# Mutations in a minibinder against an Actinoplanes DUF402 protein

The target is a DUF402 domain-containing protein from Actinoplanes.

Target sequence: MKPSIFAPGATVVRRDVLDGRVWGVTAHRALDDDGDRLTLVSWPGVVTYALTSWIAWLRTGAEASREQSVPDLAAGRGELGEWVWRDTVVLSWVGLDPGFTVQRYLPVTGGPGHWKVNFEGPVTRTAFGIDTCDLLLDLVAEPDTLRWQWKDEDEYAQARRLGMITDAGHRRVEQARERAVAFVETRSGPLSQDWSTWQVPAEWPLPSLPPGALDRGAP

Starting binder sequence: MSYIEIIKKYKKIYKKLYKENKELFKELEKEGIFLGAIFNAIESYYLGEQDAPLEIDIIKVNLKLPPDKDPEKMSVEEFEKVLKEVLEKKKKK

The predicted pose of the binder on its target:
Amino acid sequence: MKPSIFAPGATVVRRDVLDGRVWGVTAHRALDDDGDRLTLVSWPGVVTYALTSWIAWLRTGAEASREQSVPDLAAGRGELGEWVWRDTVVLSWVGLDPGFTVQRYLPVTGGPGHWKVNFEGPVTRTAFGIDTCDLLLDLVAEPDTLRWQWKDEDEYAQARRLGMITDAGHRRVEQARERAVAFVETRSGPLSQDWSTWQVPAEWPLPSLPPGALDRGAP
Amino acid sequence: MSYIEIIKKYKKIYKKLYKENKELFKELEKEGIFLGAIFNAIESYYLGEQDAPLEIDIIKVNLKLPPDKDPEKMSVEEFEKVLKEVLEKKKKK
């Protein structure tokens, strides 16, 4: 099947897939796609899908729910539930590096937001978007100074212990971490621009999931 | 001070108290009192990610916060004080 090139405004669905099982789903709109690099936006009101144990943590702050989510993911256990995205417009630059997606979080209430470098497995184009796997590791950085820190290293370590991330996968992540730090410290790509006043085109409706977006298998 | 550094301070306090009081946290959670919700609200305020609890008002009621205390706007000192007060009250023997 030939990979799609998505026109500006087209719906692009990101799925997080582990061992053939979808565990995360978010609809975006494409801003630009050259076949290799894909720029996406998603914003408050979008219905996402995630593990119900992670949603329970988000709703309540229960530590037991947070502690259960990575084991559930690694074992292929759990149910998907709906989670309506709130708080931020999220710009995503996919394909700047094979090991990570760069994201800019723009709070709808105003304020500076942040950058996130989200480490992920190989990205595969599908008929309605992309499939990858969030590796539970992020670099977060301030928008202006680019002072940065690692986020969720404990979840990454747990995923490693549970076998979700192989030794080869870990080596790829360690190399990608070096490139991500260099990317941030040299203010590369979108990090060289001020996105703080960027707005979703007013005519664009909320992206929504097409039929079959939760289904297994490649289109 | 950068708010990435500010978040580190909140996280350090929260993680220390959680590690030292795991059983008390479990007991509180069985009663519907989730101290993690305060940290999640603070982190979401600074980062804008979907880590924050949806039901902030319910959390305020369950934790009996004063009406003028917003978890999203607590100082580091207030955060530590609130957590310690709830934990000490639960230790009541």

All structures and changes in binding described here are predictions, not measurements.

Trial 1. Ile4Lys alters the binder's first helix, where isoleucine rests against the target's Val140, Glu142 and Gln149 and makes a backbone hydrogen bond to Glu142. Predicted binding is weaker, and the starting design remains the reference, the best design so far. The variant cannot be placed reliably on the target. A flexible, charged side chain probably covers this patch of strand less well than a compact hydrocarbon, even with a glutamate nearby.

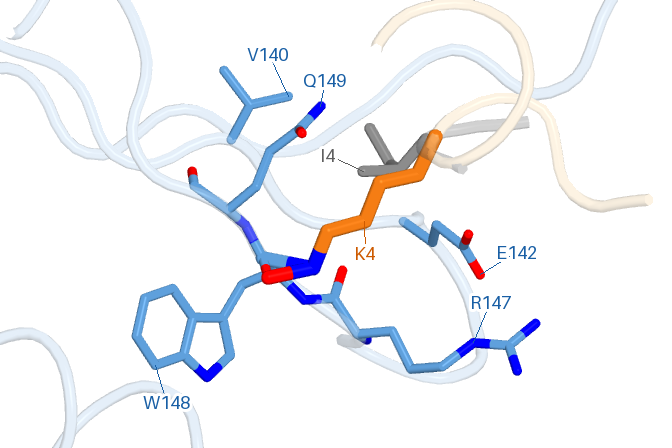
Ile4Lys beside target Val140, Glu142 and Gln149, with the old side chain gray, the new one orange and target residues blue. Only one of the repeated predictions is pictured each time, with dashes for its possible hydrogen bonds; the text follows the consensus of the predictions, so the two can differ.

Trial 2. In the binder's second helix, Asn40Leu replaces an amide that lies against the target's Trp57. The mutation is predicted to improve binding and joins the reference. Leucine touches both Trp57 and Leu58, and these nonpolar neighbours likely suit it better than they suit asparagine. Elsewhere, binder Lys15 gains a salt bridge to target Glu63, while binder Pro53 loses contact with target Arg59.

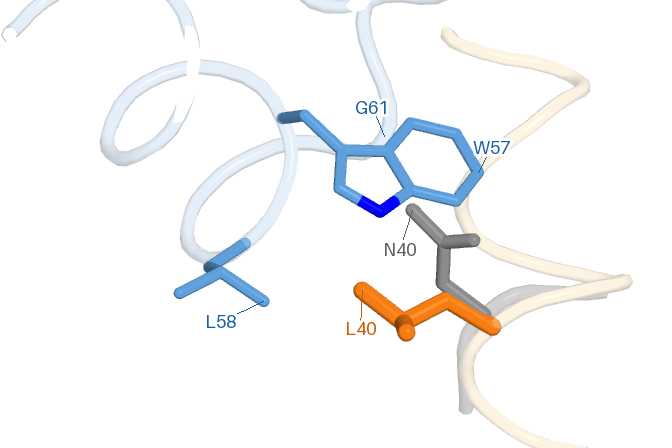
Asn40Leu with target Trp57, Leu58 and Gly61.

Trial 3. Ile4Gln, Leu40Asn and Glu49Met are made together. On the target, the isoleucine touches Val140, Glu142 and Gln149, the leucine Trp57 and Leu58, and the loop glutamate His114. Predicted binding is much weaker, and no dependable bound arrangement emerges. Turning two hydrophobic contacts into amides is a plausible cause, particularly as one change reverses trial 2, but the three effects cannot be separated.

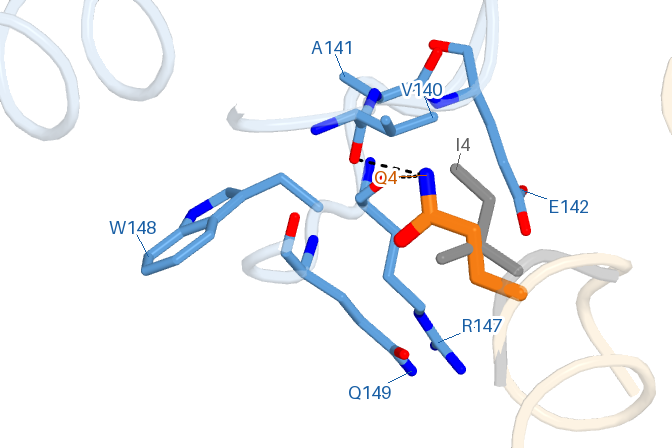
Ile4Gln near target Val140, Glu142 and Gln149.

Trial 4. Ile4Leu exchanges the side chain facing the target's Val140, Glu142 and Gln149 for its isomer. Predicted binding is stronger, and this design becomes the reference. Leucine keeps those partners, adds Ala141 and forms backbone hydrogen bonds to Glu142 and Gln149. Binder Lys26 also meets target Ala64, although binder Leu40 leaves target Leu58. Moving the branch one carbon away from the backbone may let the helix settle more closely against the strands.

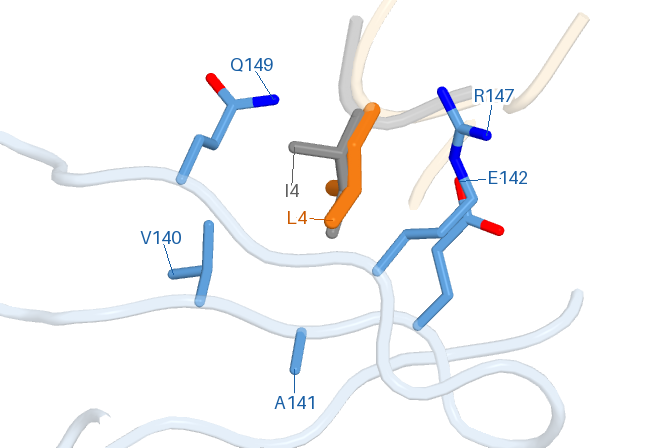
Ile4Leu with target Val140, Ala141, Glu142 and Gln149.

Trial 5. Leu24Ala shortens a residue in the binder's first helix that has no lasting contact with the target. The mutation is predicted to impair binding and is dropped. Alanine makes no steady contact either, yet binder Tyr3 and Lys26 lose their respective target partners, Pro143 and Ala64. The effect seems indirect, perhaps because leucine helps to hold the helix in position within the binder.

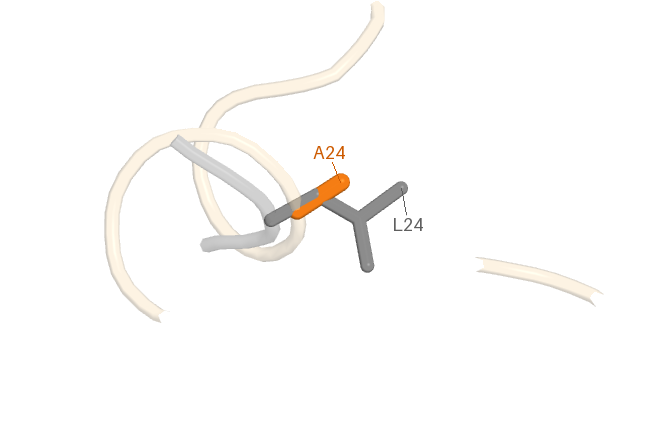
Leu24Ala, with no target residue near enough to draw.

Trial 6. Phe34Tyr, Pro53Ala and Leu63Phe alter two binder loop positions and the third helix. Phe34 lies along the target's Thr60, Gly61 and Ala62, Pro53 touches target Arg59 in this reference, and Leu63 has no regular target partner. The combination gives stronger predicted binding and is carried forward. Tyr34 keeps the same neighbours and Phe63 gains none, whereas Ala53 meets target Trp83 and Arg86 and hydrogen-bonds to Leu58, backbone to backbone. Binder Leu40, Glu49 and Asp51 add contacts with target Leu58, Tyr105 and Trp85, respectively. Removing proline frees the backbone and supplies an amide hydrogen, which could help, but no mutation is tested alone.

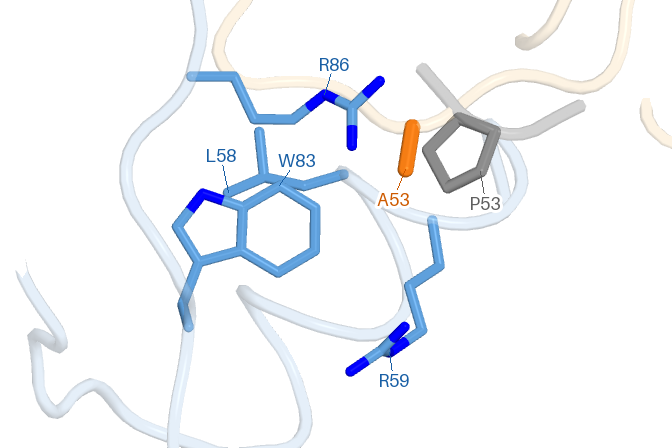
Pro53Ala among target Leu58, Arg59, Trp83 and Arg86.

Trial 7. Gln50Gly, Asp51Asn and Ala52Phe change consecutive residues of the binder's loop. The glutamine touches target Asp87, the aspartate meets Trp85 and bonds through its backbone to Trp83, and the alanine meets Leu58 and bonds likewise to Arg86. Predicted binding weakens, so the reference stands. Gly50 has no steady partner, and Asn51 and Phe52 only graze the target. Added flexibility and bulk may together unseat the loop.

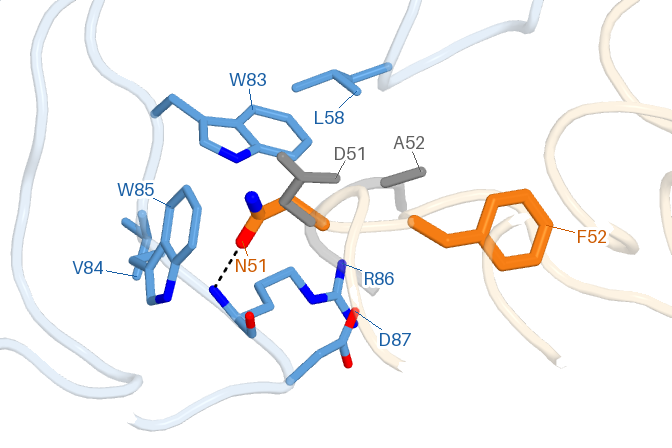
Asp51Asn and Ala52Phe near target Leu58, Trp83, Trp85 and Arg86.

Trial 8. Ile6Lys is paired with Asp51Asn. Binder Ile6, in the first helix, has no sustained target contact, while Asp51 engages the target's Trp83 and Trp85. The pair is predicted to improve binding, and both enter the reference. Asn51 keeps those interactions, touches target Arg86 and hydrogen-bonds to the backbone of Val84 and Arg86. Binder Lys11 gains a salt bridge to target Asp154, and binder Tyr45 and Tyr46 reach target Gly111 and Pro112, although binder Leu4 loses its bond to target Glu142. Unlike aspartate, asparagine can donate side-chain hydrogen bonds to backbone carbonyls. That is a likely benefit, though Lys6 may contribute too.

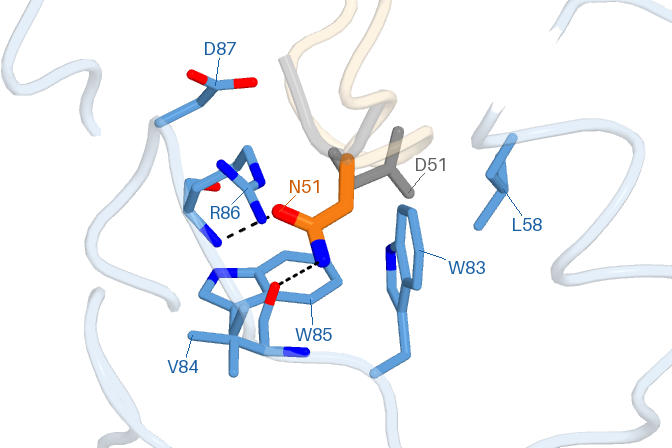
Asp51Asn alongside target Trp83, Val84, Trp85 and Arg86.

Trial 9. Lys26Leu accompanies Ala52Phe. In the current reference, the binder's first-helix Lys26 has no steady target partner, and Ala52 only brushes target Leu58, Trp83, Arg86 and Asp87. Predicted binding is weaker, and neither mutation is kept. Both new side chains make only glancing contact. Despite a new backbone bond from binder Gly48 to target Thr88, those from binder Asn51 to target Trp83 and binder Ala53 to target Leu58 disappear, suggesting a displaced loop.

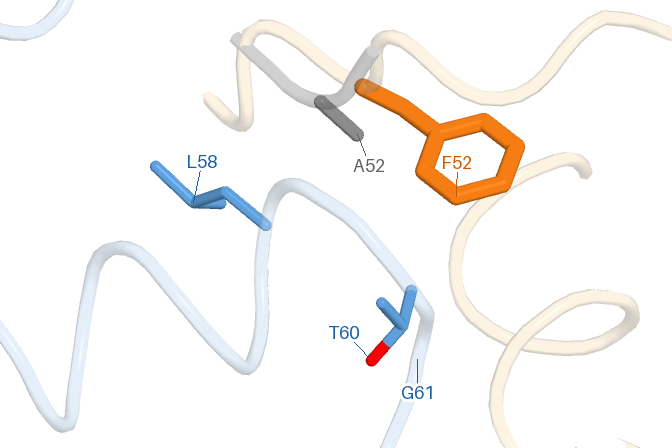
Ala52Phe beside target Leu58, Thr60 and Gly61.

Trial 10. Ala52Phe is made alone, enlarging the binder residue that skims target Leu58, Trp83, Arg86 and Asp87. Predicted binding is far weaker than for the reference. Phenylalanine approaches the target's Leu58 to Gly61 segment without packing firmly. Binder Asn51 loses its backbone bond to target Trp83, and binder Tyr45 leaves target Gly111. The ring appears to disturb its neighbours without finding a pocket of its own.

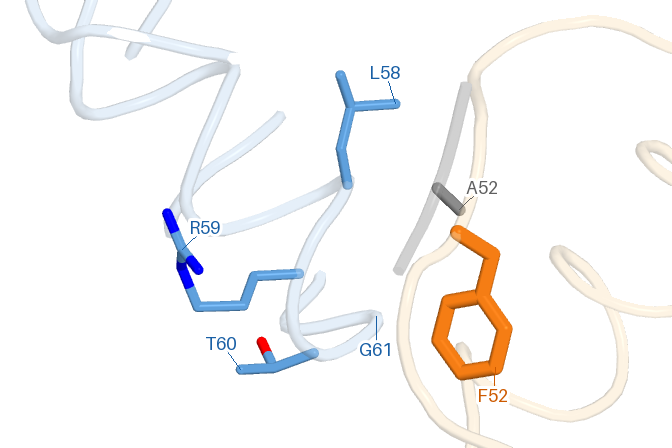
Ala52Phe with target Leu58, Arg59, Thr60 and Gly61.

Trial 11. Lys26Leu and Ala52Phe are joined by Val61Glu in the binder's third helix. The alanine touches the target lightly, and the lysine and valine make no lasting contact. This set is predicted to impair binding greatly. Phe52 does rest against target Leu58 and Thr60, with a backbone bond to Arg86, but binder Asn51 again loses its bond to target Trp83. The setback exceeds that of trial 9, which implicates Glu61, although target contacts do not explain why.

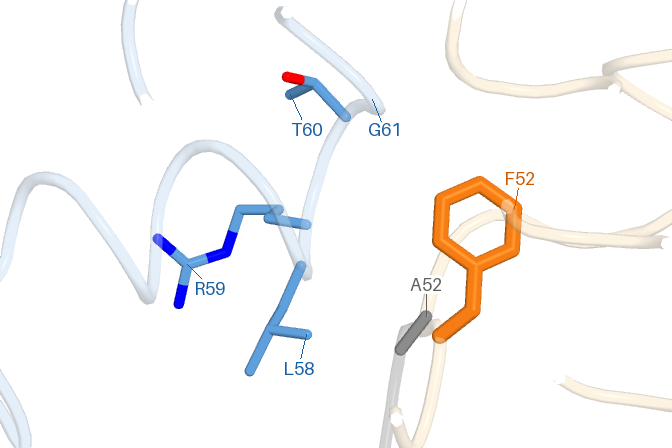
Ala52Phe and the target segment from Leu58 to Gly61.

Trial 12. Gln50Gly and Ala52Phe replace two lightly engaged binder residues, the glutamine near target Trp54, Trp57, Leu58 and Lys151, and the alanine near Leu58, Trp83, Arg86 and Asp87. The result is weaker predicted binding. Neither replacement makes firm contact, binder Asn51 loses hydrogen bonds to target Trp83 and Val84, and binder Ala53 parts from target Arg86. The cost probably arises at these adjacent positions.

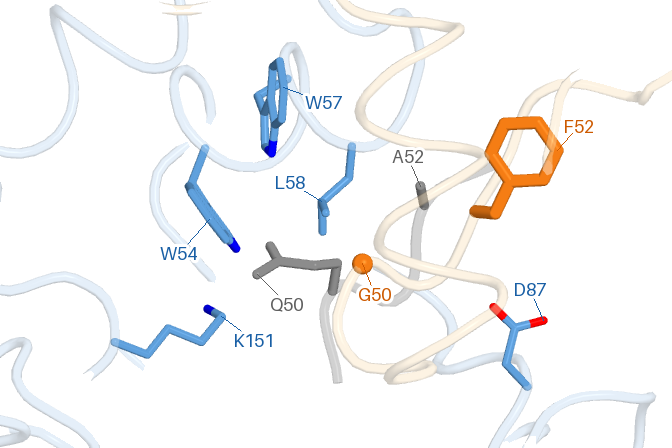
Gln50Gly and Ala52Phe with target Trp54, Trp57, Leu58, Asp87 and Lys151.

Trial 13. Ala52Phe is combined with Glu72Arg. The alanine makes only slight target contacts, and the glutamate, in another binder loop, makes none consistently. Together the mutations are predicted to impair binding. Arg72 finds no partner, and Phe52 merely grazes the surface. Binder Asn51 and Ala53 lose hydrogen bonds to target Trp83, Val84 and Leu58, again pointing to a shifted loop.

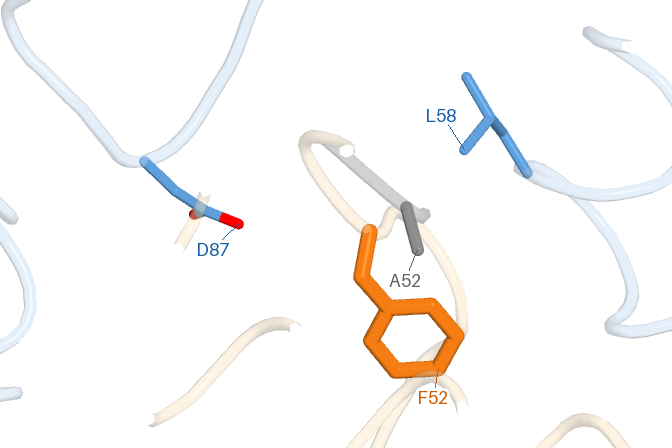
Ala52Phe near target Leu58 and Asp87.

Trial 14. Ala52Leu puts a branched aliphatic side chain where the binder's methyl group lies loosely by target Leu58, Trp83, Arg86 and Asp87. Predicted binding is weaker, and alanine stays. Leu52 makes a backbone hydrogen bond to target Arg86, but binder Asn51 gives up its bonds to target Trp83 and Val84. Since leucine and phenylalanine both disturb this neighbour, size seems a likelier problem than aromaticity.

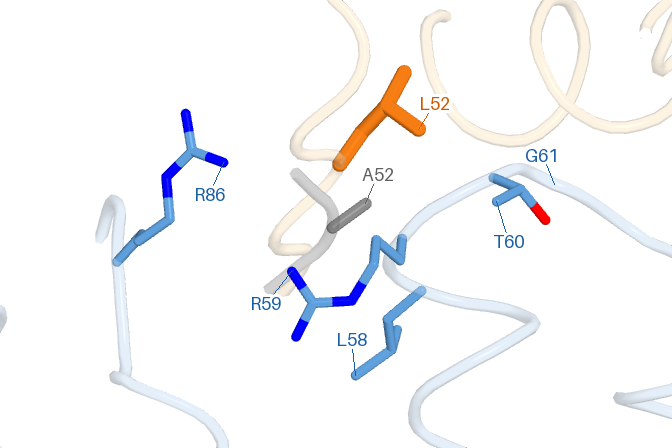
Ala52Leu beside target Leu58, Thr60 and Arg86.

Trial 15. Leu4Phe and Asn51Thr alter separate parts of the binder's interface. The leucine covers target Val140, Ala141, Glu142 and Gln149, and the asparagine hydrogen-bonds to Trp83, Val84 and Arg86. Predicted binding falls far below that of the reference. Phe4 keeps the packing partners and adds target His114 but lacks the backbone bond to Gln149, while Thr51 switches to target Asp87. Binder Tyr3, Tyr46 and Leu47 each lose a contact. The larger ring, the missing amide or both could be responsible.

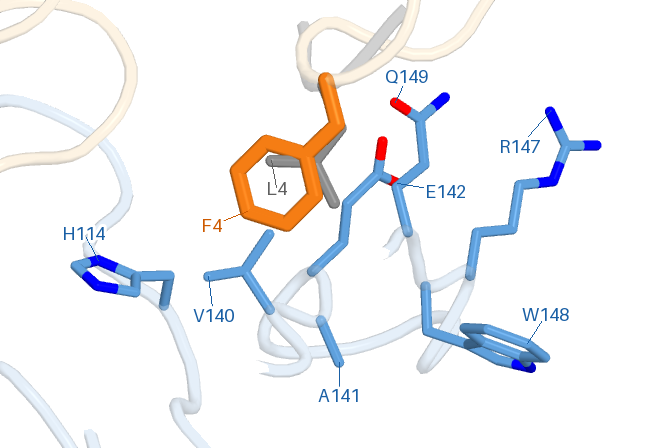
Leu4Phe among target His114, Val140, Glu142 and Gln149.

Trial 16. Gln50Gly alone removes a binder side chain in faint contact with target Trp54, Trp57, Leu58 and Lys151. The mutation is predicted to impair binding severely. Binder Gly50 and Gly48 gain backbone bonds to target Trp83 and Thr88, but binder Asn51 loses its bonds to target Trp83 and Val84. Glycine may allow a less favorable loop shape. Gln50Gly and Ala52Phe each cost more alone than they do together in trial 12, which the contacts leave unexplained.

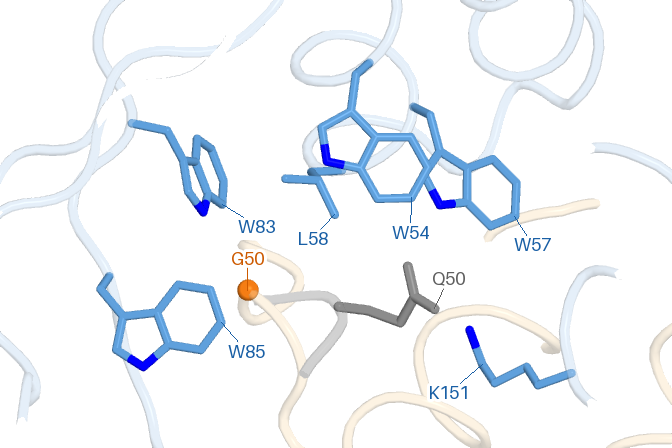
Gln50Gly with target Trp54, Trp57, Leu58 and Trp83.

Trial 17. Lys22Tyr and Glu49Lys replace two charged binder residues. Lys22, in the first helix, forms a salt bridge with target Glu67. Glu49 pairs with target Lys116 and Lys151, hydrogen-bonds to His114 and touches Tyr105, with the acidic Asp138 and Asp152 close by. Predicted binding is much weaker, and the variant has no reliable placement. Lost salt bridges and repulsion from the target's lysines probably outweigh any attraction to its aspartates, though neither mutation is isolated.

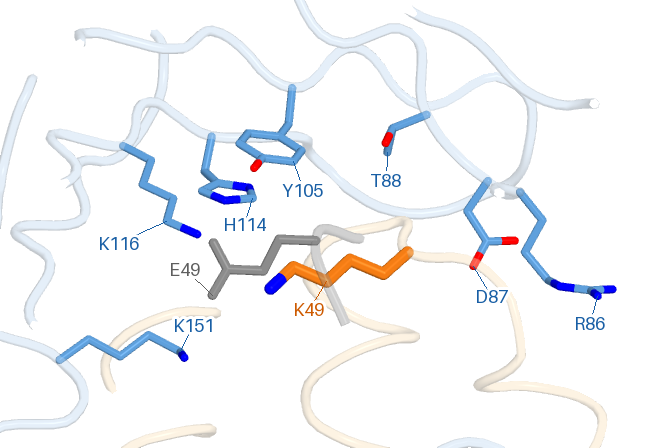
Glu49Lys, overlaid on the reference's bound position, with target Tyr105, His114, Lys116 and Lys151.

The best design overall is the one from trial 8, carrying Ile4Leu, Ile6Lys, Phe34Tyr, Asn40Leu, Asp51Asn, Pro53Ala and Leu63Phe. Its interface is modelled with confidence, and its predicted binding is much stronger than that of the starting design.

Final binder sequence: MSYLEKIKKYKKIYKKLYKENKELFKELEKEGIYLGAIFLAIESYYLGEQNAALEIDIIKVNFKLPPDKDPEKMSVEEFEKVLKEVLEKKKKK

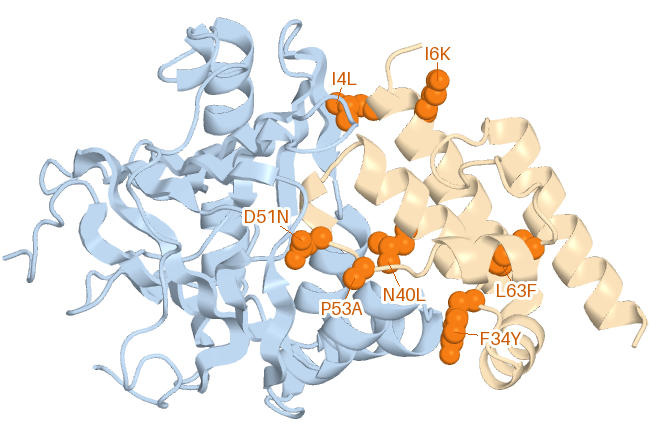
The final complex, with the target pale blue, the binder pale orange and side chains that differ from the start as orange spheres.

Against this target, the predictions favor medium-sized hydrophobic side chains at two binder positions. Leucine at 4 suits the strand surface around target Val140 and Gln149, and leucine at 40 suits target Trp57 and Leu58. Lysine at 4 and asparagine at 40 are less favorable, as are the combinations containing glutamine or phenylalanine at 4.

Polar contacts complete the modelled interface. Binder Glu49 faces target His114, Lys116 and Lys151, while binder Lys11, Lys15 and Lys22 meet acidic residues. Binder Tyr14 and Tyr18 hydrogen-bond to target Glu63 and Glu67, and an aromatic ring at 34 covers target Thr60 to Ala62. These pairings appear worth preserving, although none is tested singly.

In the binder's loop, the predictions favor Gln50, Asn51, Ala52 and Ala53, with the evidence for 51 and 53 coming from combined mutations. This arrangement supports hydrogen bonds to target Leu58, Trp83, Val84 and Arg86. Glycine at 50 and bulky residues at 52 are best avoided, probably because these positions, despite their slight contact with the target, shape the loop that holds Asn51 in place.